The target is the putative uncharacterized protein F40H6.5 from Caenorhabditis elegans.

Target sequence: RMVNFANVMEVGDNITITGHIWQNASESTFNLYVGMDPKYLQSYISIHINMRWATDGIVYNYFWGMWNYQFESYSTRPFSRGLPYVLSVVRGINYYDVYGNGQFIKKFGIIGSVALHQVGAMYGYQQWNIDTVKMN

Starting antibody Fv, numbered sequentially along each chain: VH: QVQLVQSGAEVKKPGASVKVSCKASGYTFTSSYAMAWVRQAPGQGLEWMGLINPSGGTTWYAQKFQGRVTMTRDTSTSTVYMELSSLRSEDTAVYYCARGPLSSSWYEGTDWFDPWGQGTLVTVSS VL: EIVLTQSPDFQSVTPKEKVTITCQASQSIGSYLLWYQQKPDQSPKLLIKYASQSFSGVPSRFSGSGSGTDFTLTINSLEAEDAATYYCQQYYSTPPLTFGGGTKVEIK

Predicted starting complex, target first:
């Protein structure tokens, strides 16, 4: 599910998605994209949040025309296959705070490029349903 | 069937500029692929110069070339351009364009370049 | 910046014999290493990804191994068509893309 924002995401903005993880999910992904009307395959990603359901964790990165595996980072997750979830991402000055089911799970630094700070869309896809999207 | 076809060889004097083109075919130019520029001086290894996203025109340049290199694209002709200014004899090299992914699955490890263009020899001599 | 040091710079090898090429990274790069083959007057061609995974159409005599800082490309039985320069490339920390200095392999 793609959502284009009315304005660039500002410091203090919170995007919250809710939904349901598929019973047999293998992978689920949430991205914040640079630009106000990006095509998800063609645009830079400020934060990439990837649920690998075969492991116990979440993988975080950014995409700047290429992945940077040195800056790849990890957290555990409060989410389970076949259950509802709430994911919240809060924009800080040069970071995102990530919450799962109300629990803080990760602070992810925004790399110093100005382009990666100019987020105008989200895309959530793969093996979860996204039922609601709310931005404060 | 994916092809990258580059412009022909050029001979330049020190201080001049060169603009090399790379025309893409056999895939959607503004979809899931970036274009890198890599050069190779005679008898030397490969040196990365920069990257362009053809969809939005966003660029990333290697620090060594910052201020001398400009990468652009023309989406109507599916062509990327690399312009290198203030040429010196050390800039004599074969210049390659190469297609890389913009976005892909972590699982497959897709940050590689395929295909490459045929190369463009730029000779800088007085 | 990650530096890749290839060894040897040059090998002259009898046909059907084994070729071993090494690539050493200045810091751990996991398995995020590529191997390219470049024949004279041609552009590079990708052989191996993720240190050990062969690309489609690459002959089985080519294999890659290693992780961390030490990597090896092996040609188990050298053919005449394998005379080329071989490059490693890391993709653990990009940009910048960084390449090894190359290893030229000739038929003795």
């Amino acid at each position: 599910r793609m959502v284009n924002f009315a304005n660039v995401m500002e410091v203090g903005d919170n995007i919250t998605i809710t939904g349901h993880i598929w019973q047999n999910a293998s992978e689920s992904t949430f991205n914040l994209y640079v630009g106000m009307d990006p095509k998800y395959l063609q645009s830079y990603i400020s934060i990439h949040i990837n649920m690998r359901w075969a492991t116990d964790g979440i993988v975080y990165n950014y995409f700047w025309g290429m992945w940077n595996y040195q800056f790849e980072s990890y957290s555990t997750r409060p989410f389970s296959r076949g259950l509802p979830y709430v994911l919240s991402v809060v924009r800080g000055i040069n970071y995102y705070d990530v919450y799962g089911n109300g629990q803080f799970i990760k602070k992810f630094g925004i790399i110093g490029s100005v382009a990666l700070h100019q987020v105008g869309a989200m895309y959530g896809y793969q093996q979860w349903n996204i039922d609601t999207v709310k931005m404060n | 069937q994916v092809q990258l076809v580059q412009s022909g060889a050029e001979v330049k004097k020190p201080g001049a500029s060169v603009k090399v083109s790379c025309k893409a075919s056999g895939y959607t130019f503004t979809s899931s692929y970036a274009m890198a520029w890599v050069r190779q001086a005679p008898g030397q290894g490969l040196e990365w110069m920069g990257l362009i996203n053809p969809s939005g025109g966003t660029t990333w340049y290697a620090q060594k070339f910052q201020g001398r290199v400009t990468m652009t694209r023309d989406t109507s002709t599916s062509t990327v351009y690399m312009e290198l200014s203030s040429l010196r004899s050390e800039d004599t090299a074969v210049y390659y364009c190469a297609r890389g992914p913009l976005s892909s699955s972590w699982y497959e490890g897709t940050d590689w370049f395929d295909p490459w263009g045929q190369g463009t020899l730029v000779t800088v001599s007085s | 910046e990650i530096v890749l040091t290839q060894s040897p710079d040059f090998q002259s090898v009898t046909p059907k014999e084994k070729v071993t090429i090494t690539c050493q990274a200045s810091q751990s790069i996991g398995s995020y290493l590529l191997w390219y083959q470049q024949k004279p007057d041609q552009s590079p061609k990708l052989l191996i990804k993720y240190a050990s995974q062969s690309f489609s159409g690459v002959p089985s005599r080519f294999s890659g191994s290693g992780s961390g800082t030490d990597f090896t490309l092996t040609i188990n039985s050298l053919e005449a068509e394998d005379a080329a320069t071989y490059y490693c490339q890391q993709y653990y920390s990009t940009p910048p893309l960084t390449f090894g200095g190359g290893t030229k392999v000739e038929i003795k």

Every structure and outcome here reflects a prediction model's view of the interface rather than a laboratory measurement.

## Trial 1

Heavy-chain p.Ser31Val, p.Ser55His and p.Trp60Tyr, with light-chain p.Pro95Ile, leave predicted binding equally poor. Neither the starting antibody nor this variant is placed reliably on the target, so contacts offer no explanation. The start remains the working design.

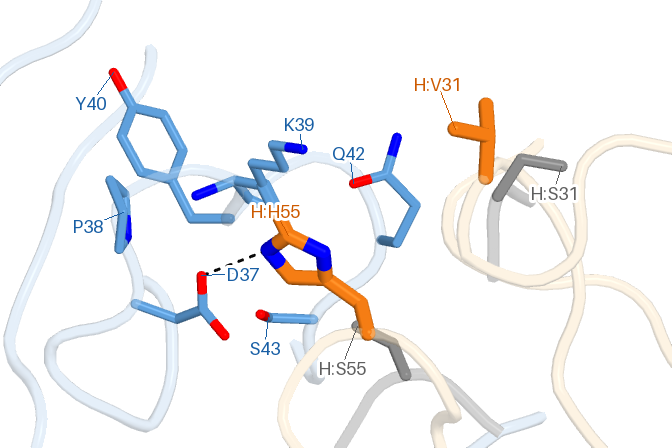
Heavy-chain p.Ser55His and p.Ser31Val, with old side chains gray, new ones orange, and target residues including Lys39, Tyr40 and Gln42 blue. In every panel, a dashed line is a polar contact in that particular model; the description keeps to bonds found in a majority of the models.

## Trial 2

Heavy-chain p.Thr58Ser, p.Leu102Phe, p.Thr110Tyr and p.Asp111Asn bring no appreciable change in predicted binding. The placement stays uncertain, but this variant becomes the working design, carrying all four replacements forward.

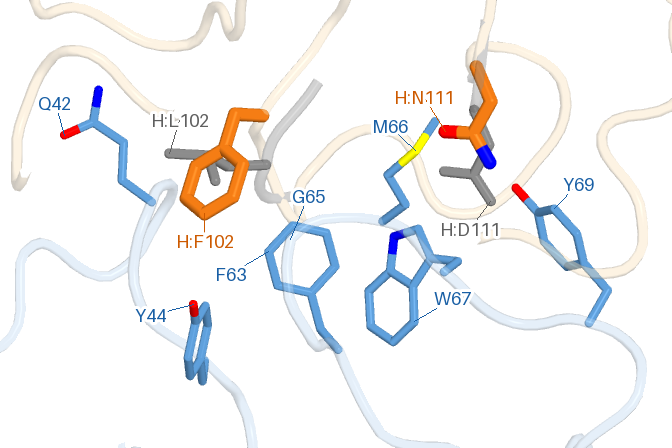
Heavy-chain p.Leu102Phe and p.Asp111Asn with target Phe63, Met66 and Trp67.

## Trial 3

With heavy-chain p.Phe102Tyr, p.Glu108Leu and p.Tyr110Thr, all in the CDR-H3 loop, binding is predicted to stay about the same. There are no dependable contacts to interpret, and the working design stands.

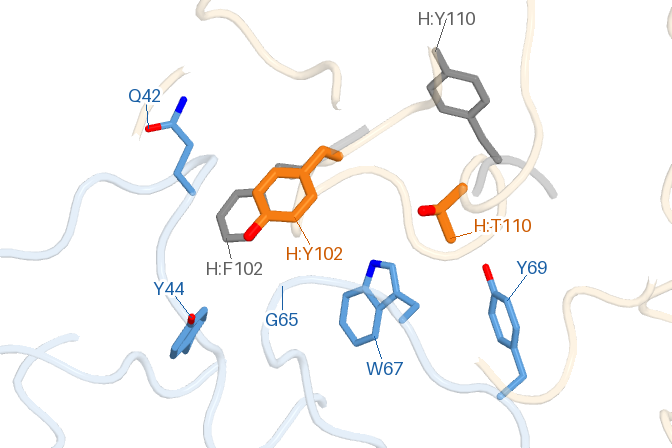
Heavy-chain p.Phe102Tyr and p.Tyr110Thr with target Gln42, Gly65 and Trp67.

## Trial 4

Heavy-chain p.Thr30Leu and p.Tyr107Met join light-chain p.Tyr91Ile and p.Thr94Leu, and predicted binding hardly moves. These hydrophobic side chains fail to settle the antibody's position and are dropped.

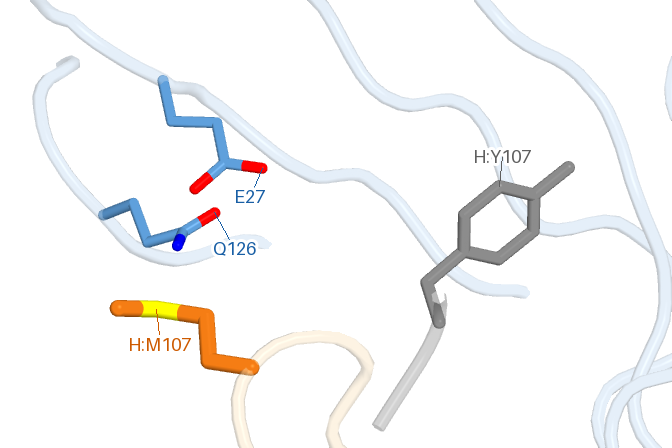
Heavy-chain p.Tyr107Met with target Glu27 and Gln126, the old binder overlaid on the new pose.

## Trial 5

Heavy-chain p.Ser103Tyr, p.Ser104Val and p.Ser105Leu, plus light-chain p.Tyr92Gln, give an equally poor binding prediction. With three CDR-H3 serines swapped for bulkier residues, the interface is still undefined, and nothing is kept.

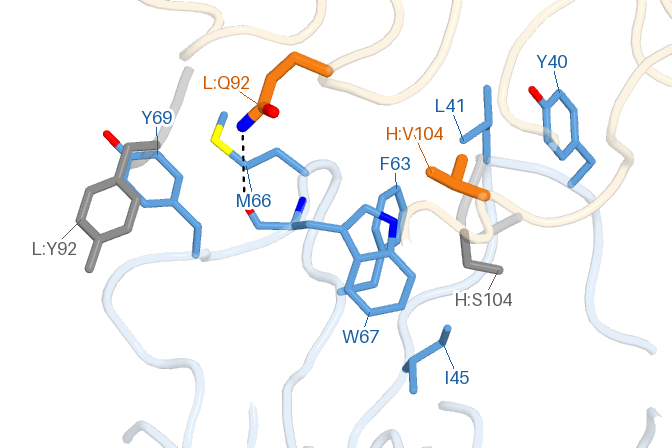
Heavy-chain p.Ser104Val and light-chain p.Tyr92Gln with target Leu41, Phe63 and Tyr69.

## Trial 6

Heavy-chain p.Ala34Tyr, p.Phe102Tyr and p.Tyr110Thr are predicted neither to strengthen nor to weaken binding. Again no trustworthy arrangement emerges, and the working design is unchanged.

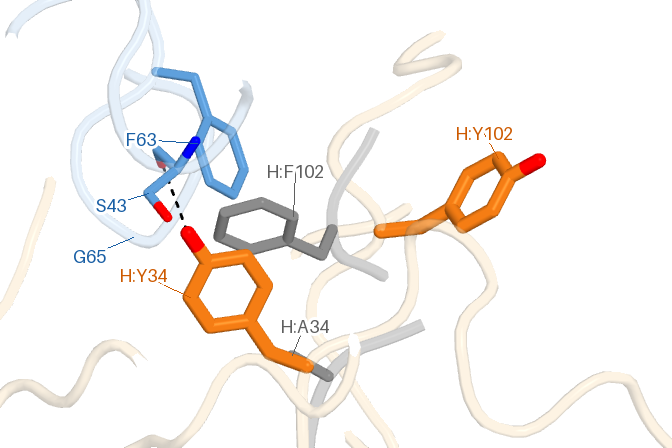
Heavy-chain p.Phe102Tyr and p.Ala34Tyr with target Ser43, Phe63 and Gly65, the old binder overlaid on the new pose.

## Trial 7

The combination of heavy-chain p.Asn53Asp, p.Phe102Tyr, p.Ser103Asp and p.Tyr110Thr is predicted to strengthen binding greatly. It becomes the working design and gives the first interpretable interface.

In CDR-H3, heavy-chain Tyr102 rests against target Gln42, Phe63 and Gly65, while the restored heavy-chain Thr110 meets target Trp67. Heavy-chain Asp53 in CDR-H2 only grazes target Gln42, as heavy-chain Asp103 does target Leu41 and Trp67.

Tyrosine suits this partly aromatic, partly polar patch. Yet the same replacements at 102 and 110 bring no gain in trials 3 and 6. One or both aspartates may therefore matter, perhaps through loop shape, although their faint contacts do not explain the result.

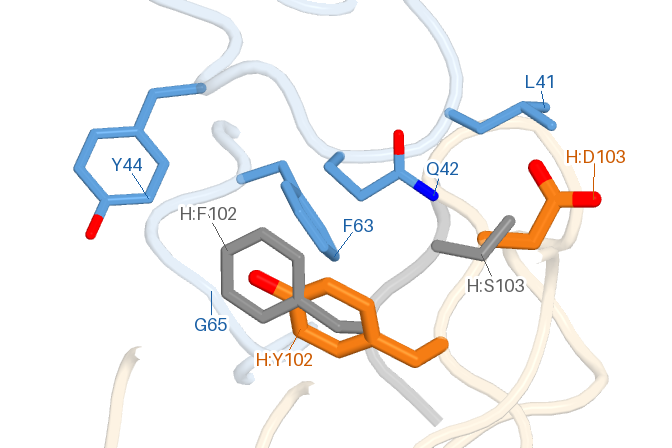
Heavy-chain p.Phe102Tyr and p.Ser103Asp with target Leu41, Gln42, Phe63 and Gly65.

## Trial 8

Heavy-chain p.Ala36His, p.Ser55Tyr and p.Trp106Arg are predicted to weaken binding slightly and are not kept.

Where heavy-chain Ser55 only brushes target Gln42, the larger tyrosine lies against both Gln42 and Lys39. Heavy-chain position 106 goes from marginal contact with target Trp67 to a hydrogen bond made through its own backbone. Neither change explains a loss. Heavy-chain position 36 has no steady target contact before or after, so histidine might fit poorly within the antibody itself.

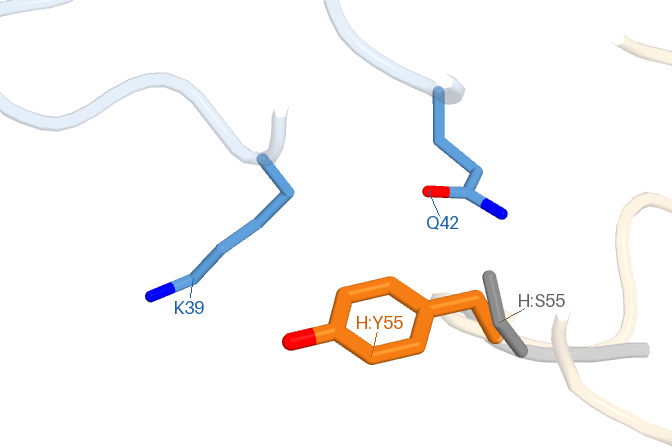
Heavy-chain p.Ser55Tyr with target Lys39 and Gln42.

## Trial 9

On its own, heavy-chain p.Ser104Leu is predicted to weaken binding severely. The CDR-H3 serine hydrogen-bonds to the backbone of target Tyr40, pairs backbone to backbone with target Leu41, and nestles against target Ile45 and Phe63.

With leucine, the antibody loses its reliable placement. Leucine is larger and has no hydroxyl, so it probably crowds a snug site while giving up a hydrogen bond. The working design keeps serine.

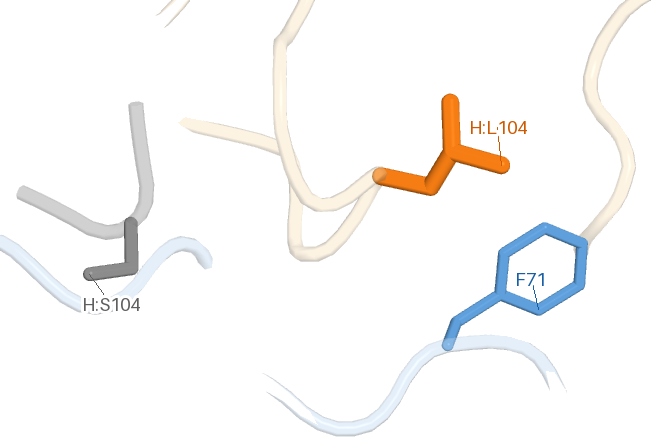
Heavy-chain p.Ser104Leu with target Phe71, the old binder overlaid on the new pose.

## Trial 10

Heavy-chain p.Thr30Asp, p.Ser55Tyr and p.Trp106Arg leave predicted binding about level, so the working design stays.

Heavy-chain Tyr55 reaches target Lys39, and the heavy-chain Arg106 backbone again bonds to target Trp67. The backbone hydrogen bond to target Gln42 passes from heavy-chain position 30 to neighbouring Ser31, while heavy-chain Ser105 loses its packing against target Tyr125. Gains and losses plausibly cancel.

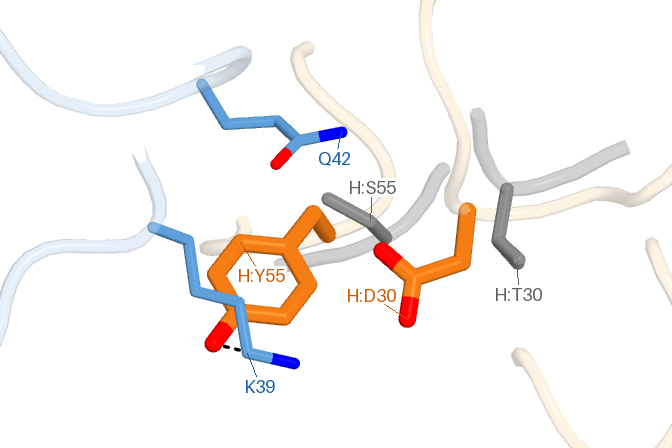
Heavy-chain p.Ser55Tyr and p.Thr30Asp with target Lys39 and Gln42.

## Trial 11

Heavy-chain p.Ser55Tyr and p.Trp106Arg, together with light-chain p.Gly30Arg and p.Pro95Tyr, are predicted to strengthen binding. All four enter the working design.

Light-chain Gly30 in CDR-L1 has no steady target contact. Arginine's long, positive side chain forms a salt bridge with target Glu72 and a hydrogen bond to target Tyr74, though it also approaches the positive target Arg52. Light-chain Tyr95 gives up proline's faint contact with target Met66, and the two heavy-chain replacements repeat their trial 8 contacts.

Elsewhere, heavy-chain Trp48 and Trp60 gain packing against target Met66 and Trp64, respectively, and heavy-chain Tyr102 bonds to the target Gln42 backbone. Light-chain Tyr32 loses a hydrogen bond to target Glu72, the light-chain Thr94 backbone loses one to target Asn68, and heavy-chain Ser105 leaves target Tyr125.

Since the heavy-chain pair brings no gain in trials 8 and 10, light-chain Arg30 is a plausible contributor, but its effect is not isolated.

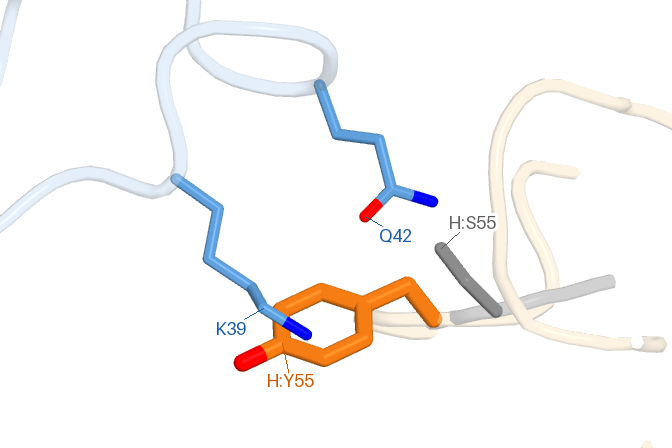
Heavy-chain p.Ser55Tyr with target Lys39 and Gln42.

## Trial 12

After heavy-chain p.Asp53Asn and p.Ser58Arg and light-chain p.Tyr95Pro, predicted binding is essentially unchanged, and none is retained.

Heavy-chain Asn53 and Arg58 turn glancing contacts into hydrogen bonds with target Gln42 and Tyr44, respectively. Light-chain Pro95 again brushes target Met66. However, heavy-chain Trp48 and Tyr102 lose the contacts gained in trial 11, which may offset the new bonds.

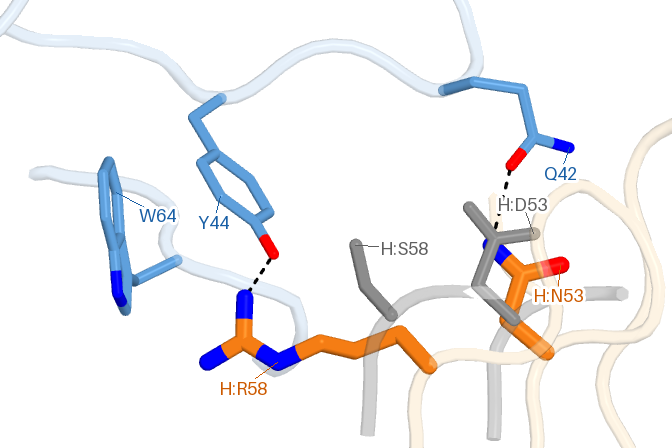
Heavy-chain p.Ser58Arg and p.Asp53Asn with target Gln42, Tyr44 and Trp64.

## Trial 13

Heavy-chain p.Asp53Asn and p.Ser105Lys make little difference to predicted binding, and the working design holds.

Heavy-chain position 53 skims target Gln42 either way. At heavy-chain position 105, serine sits against target Tyr40, whereas lysine's long side chain lies along target Leu41, Tyr123 and Tyr125. The wider contact may only repay the cost of restraining a flexible, charged residue.

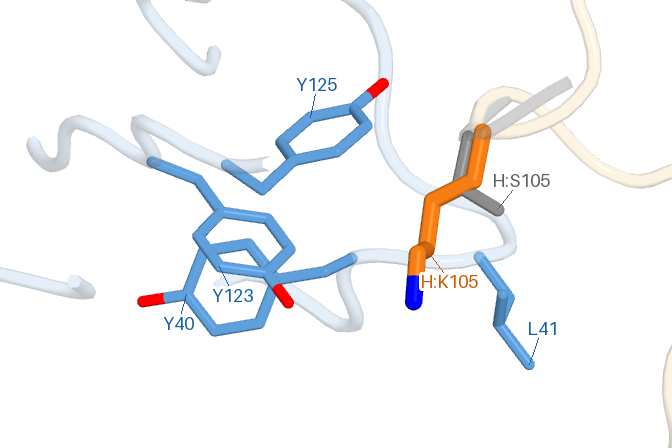
Heavy-chain p.Ser105Lys with target Tyr40, Leu41, Tyr123 and Tyr125.

## Trial 14

Together, heavy-chain p.Asp53Asn, p.Ser58Arg and p.Glu108Gln are predicted to weaken binding and are discarded.

All three positions previously make only marginal contact. Now heavy-chain Asn53 hydrogen-bonds to target Tyr44, heavy-chain Arg58 leans on target Trp64, and heavy-chain Gln108 meets target Trp67 and bonds to target Tyr125.

The antibody also shifts. Heavy-chain Ser32 engages target Ser43, but heavy-chain Tyr55 leaves target Lys39, and heavy-chain Trp60 loses its bond to the target Trp64 backbone and its packing against target Met66. These losses appear to outweigh the gains, though no single replacement can be blamed.

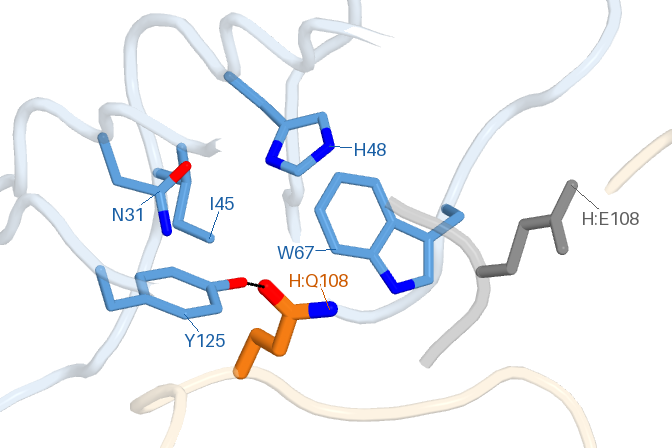
Heavy-chain p.Glu108Gln with target Trp67 and Tyr125, the old binder overlaid on the new pose.

## The resulting design

The best design overall comes from trial 11: VH: QVQLVQSGAEVKKPGASVKVSCKASGYTFTSSYAMAWVRQAPGQGLEWMGLIDPYGGSTWYAQKFQGRVTMTRDTSTSTVYMELSSLRSEDTAVYYCARGPYDSSRYEGTNWFDPWGQGTLVTVSS VL: EIVLTQSPDFQSVTPKEKVTITCQASQSIRSYLLWYQQKPDQSPKLLIKYASQSFSGVPSRFSGSGSGTDFTLTINSLEAEDAATYYCQQYYSTYPLTFGGGTKVEIK

It carries heavy-chain p.Asn53Asp, p.Ser55Tyr, p.Thr58Ser, p.Leu102Tyr, p.Ser103Asp, p.Trp106Arg and p.Asp111Asn, plus light-chain p.Gly30Arg and p.Pro95Tyr. Its predicted binding is far stronger than at the start, with moderate confidence in the interface.

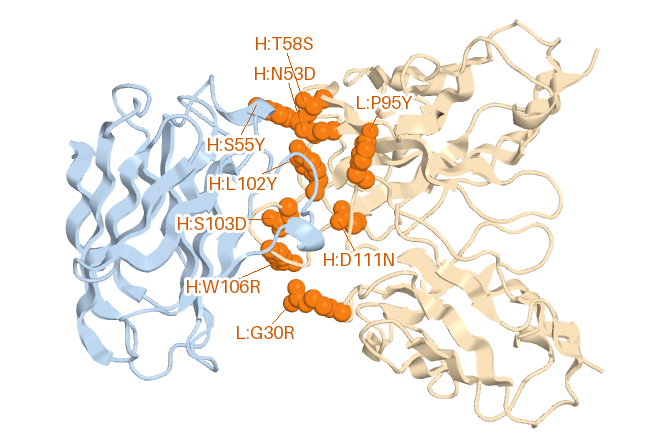
The whole final complex, with the target pale blue, the binder pale orange and side chains that differ from the start as orange spheres.

## What the predictions favor

The predictions favor aromatic packing and hydrogen bonds to backbone along target Lys39 to Tyr44 and Phe63 to Gln70. Heavy-chain Trp60, Tyr102 and Tyr107 supply both rings and polar groups, while light-chain Tyr32, Tyr91 and Tyr92 gather around target Tyr69.

Small polar side chains suit the places nearest the target backbone: heavy-chain Thr110, Asn111 and especially Ser104, the only position tested alone. Heavy-chain Asp103 and light-chain Arg30, a positive charge near target Glu72, are favored only as members of successful combinations.

The predictions argue against a bulky hydrophobic residue at heavy-chain position 104, and against adding peripheral contacts at the expense of those made by heavy-chain Tyr55 and Trp60.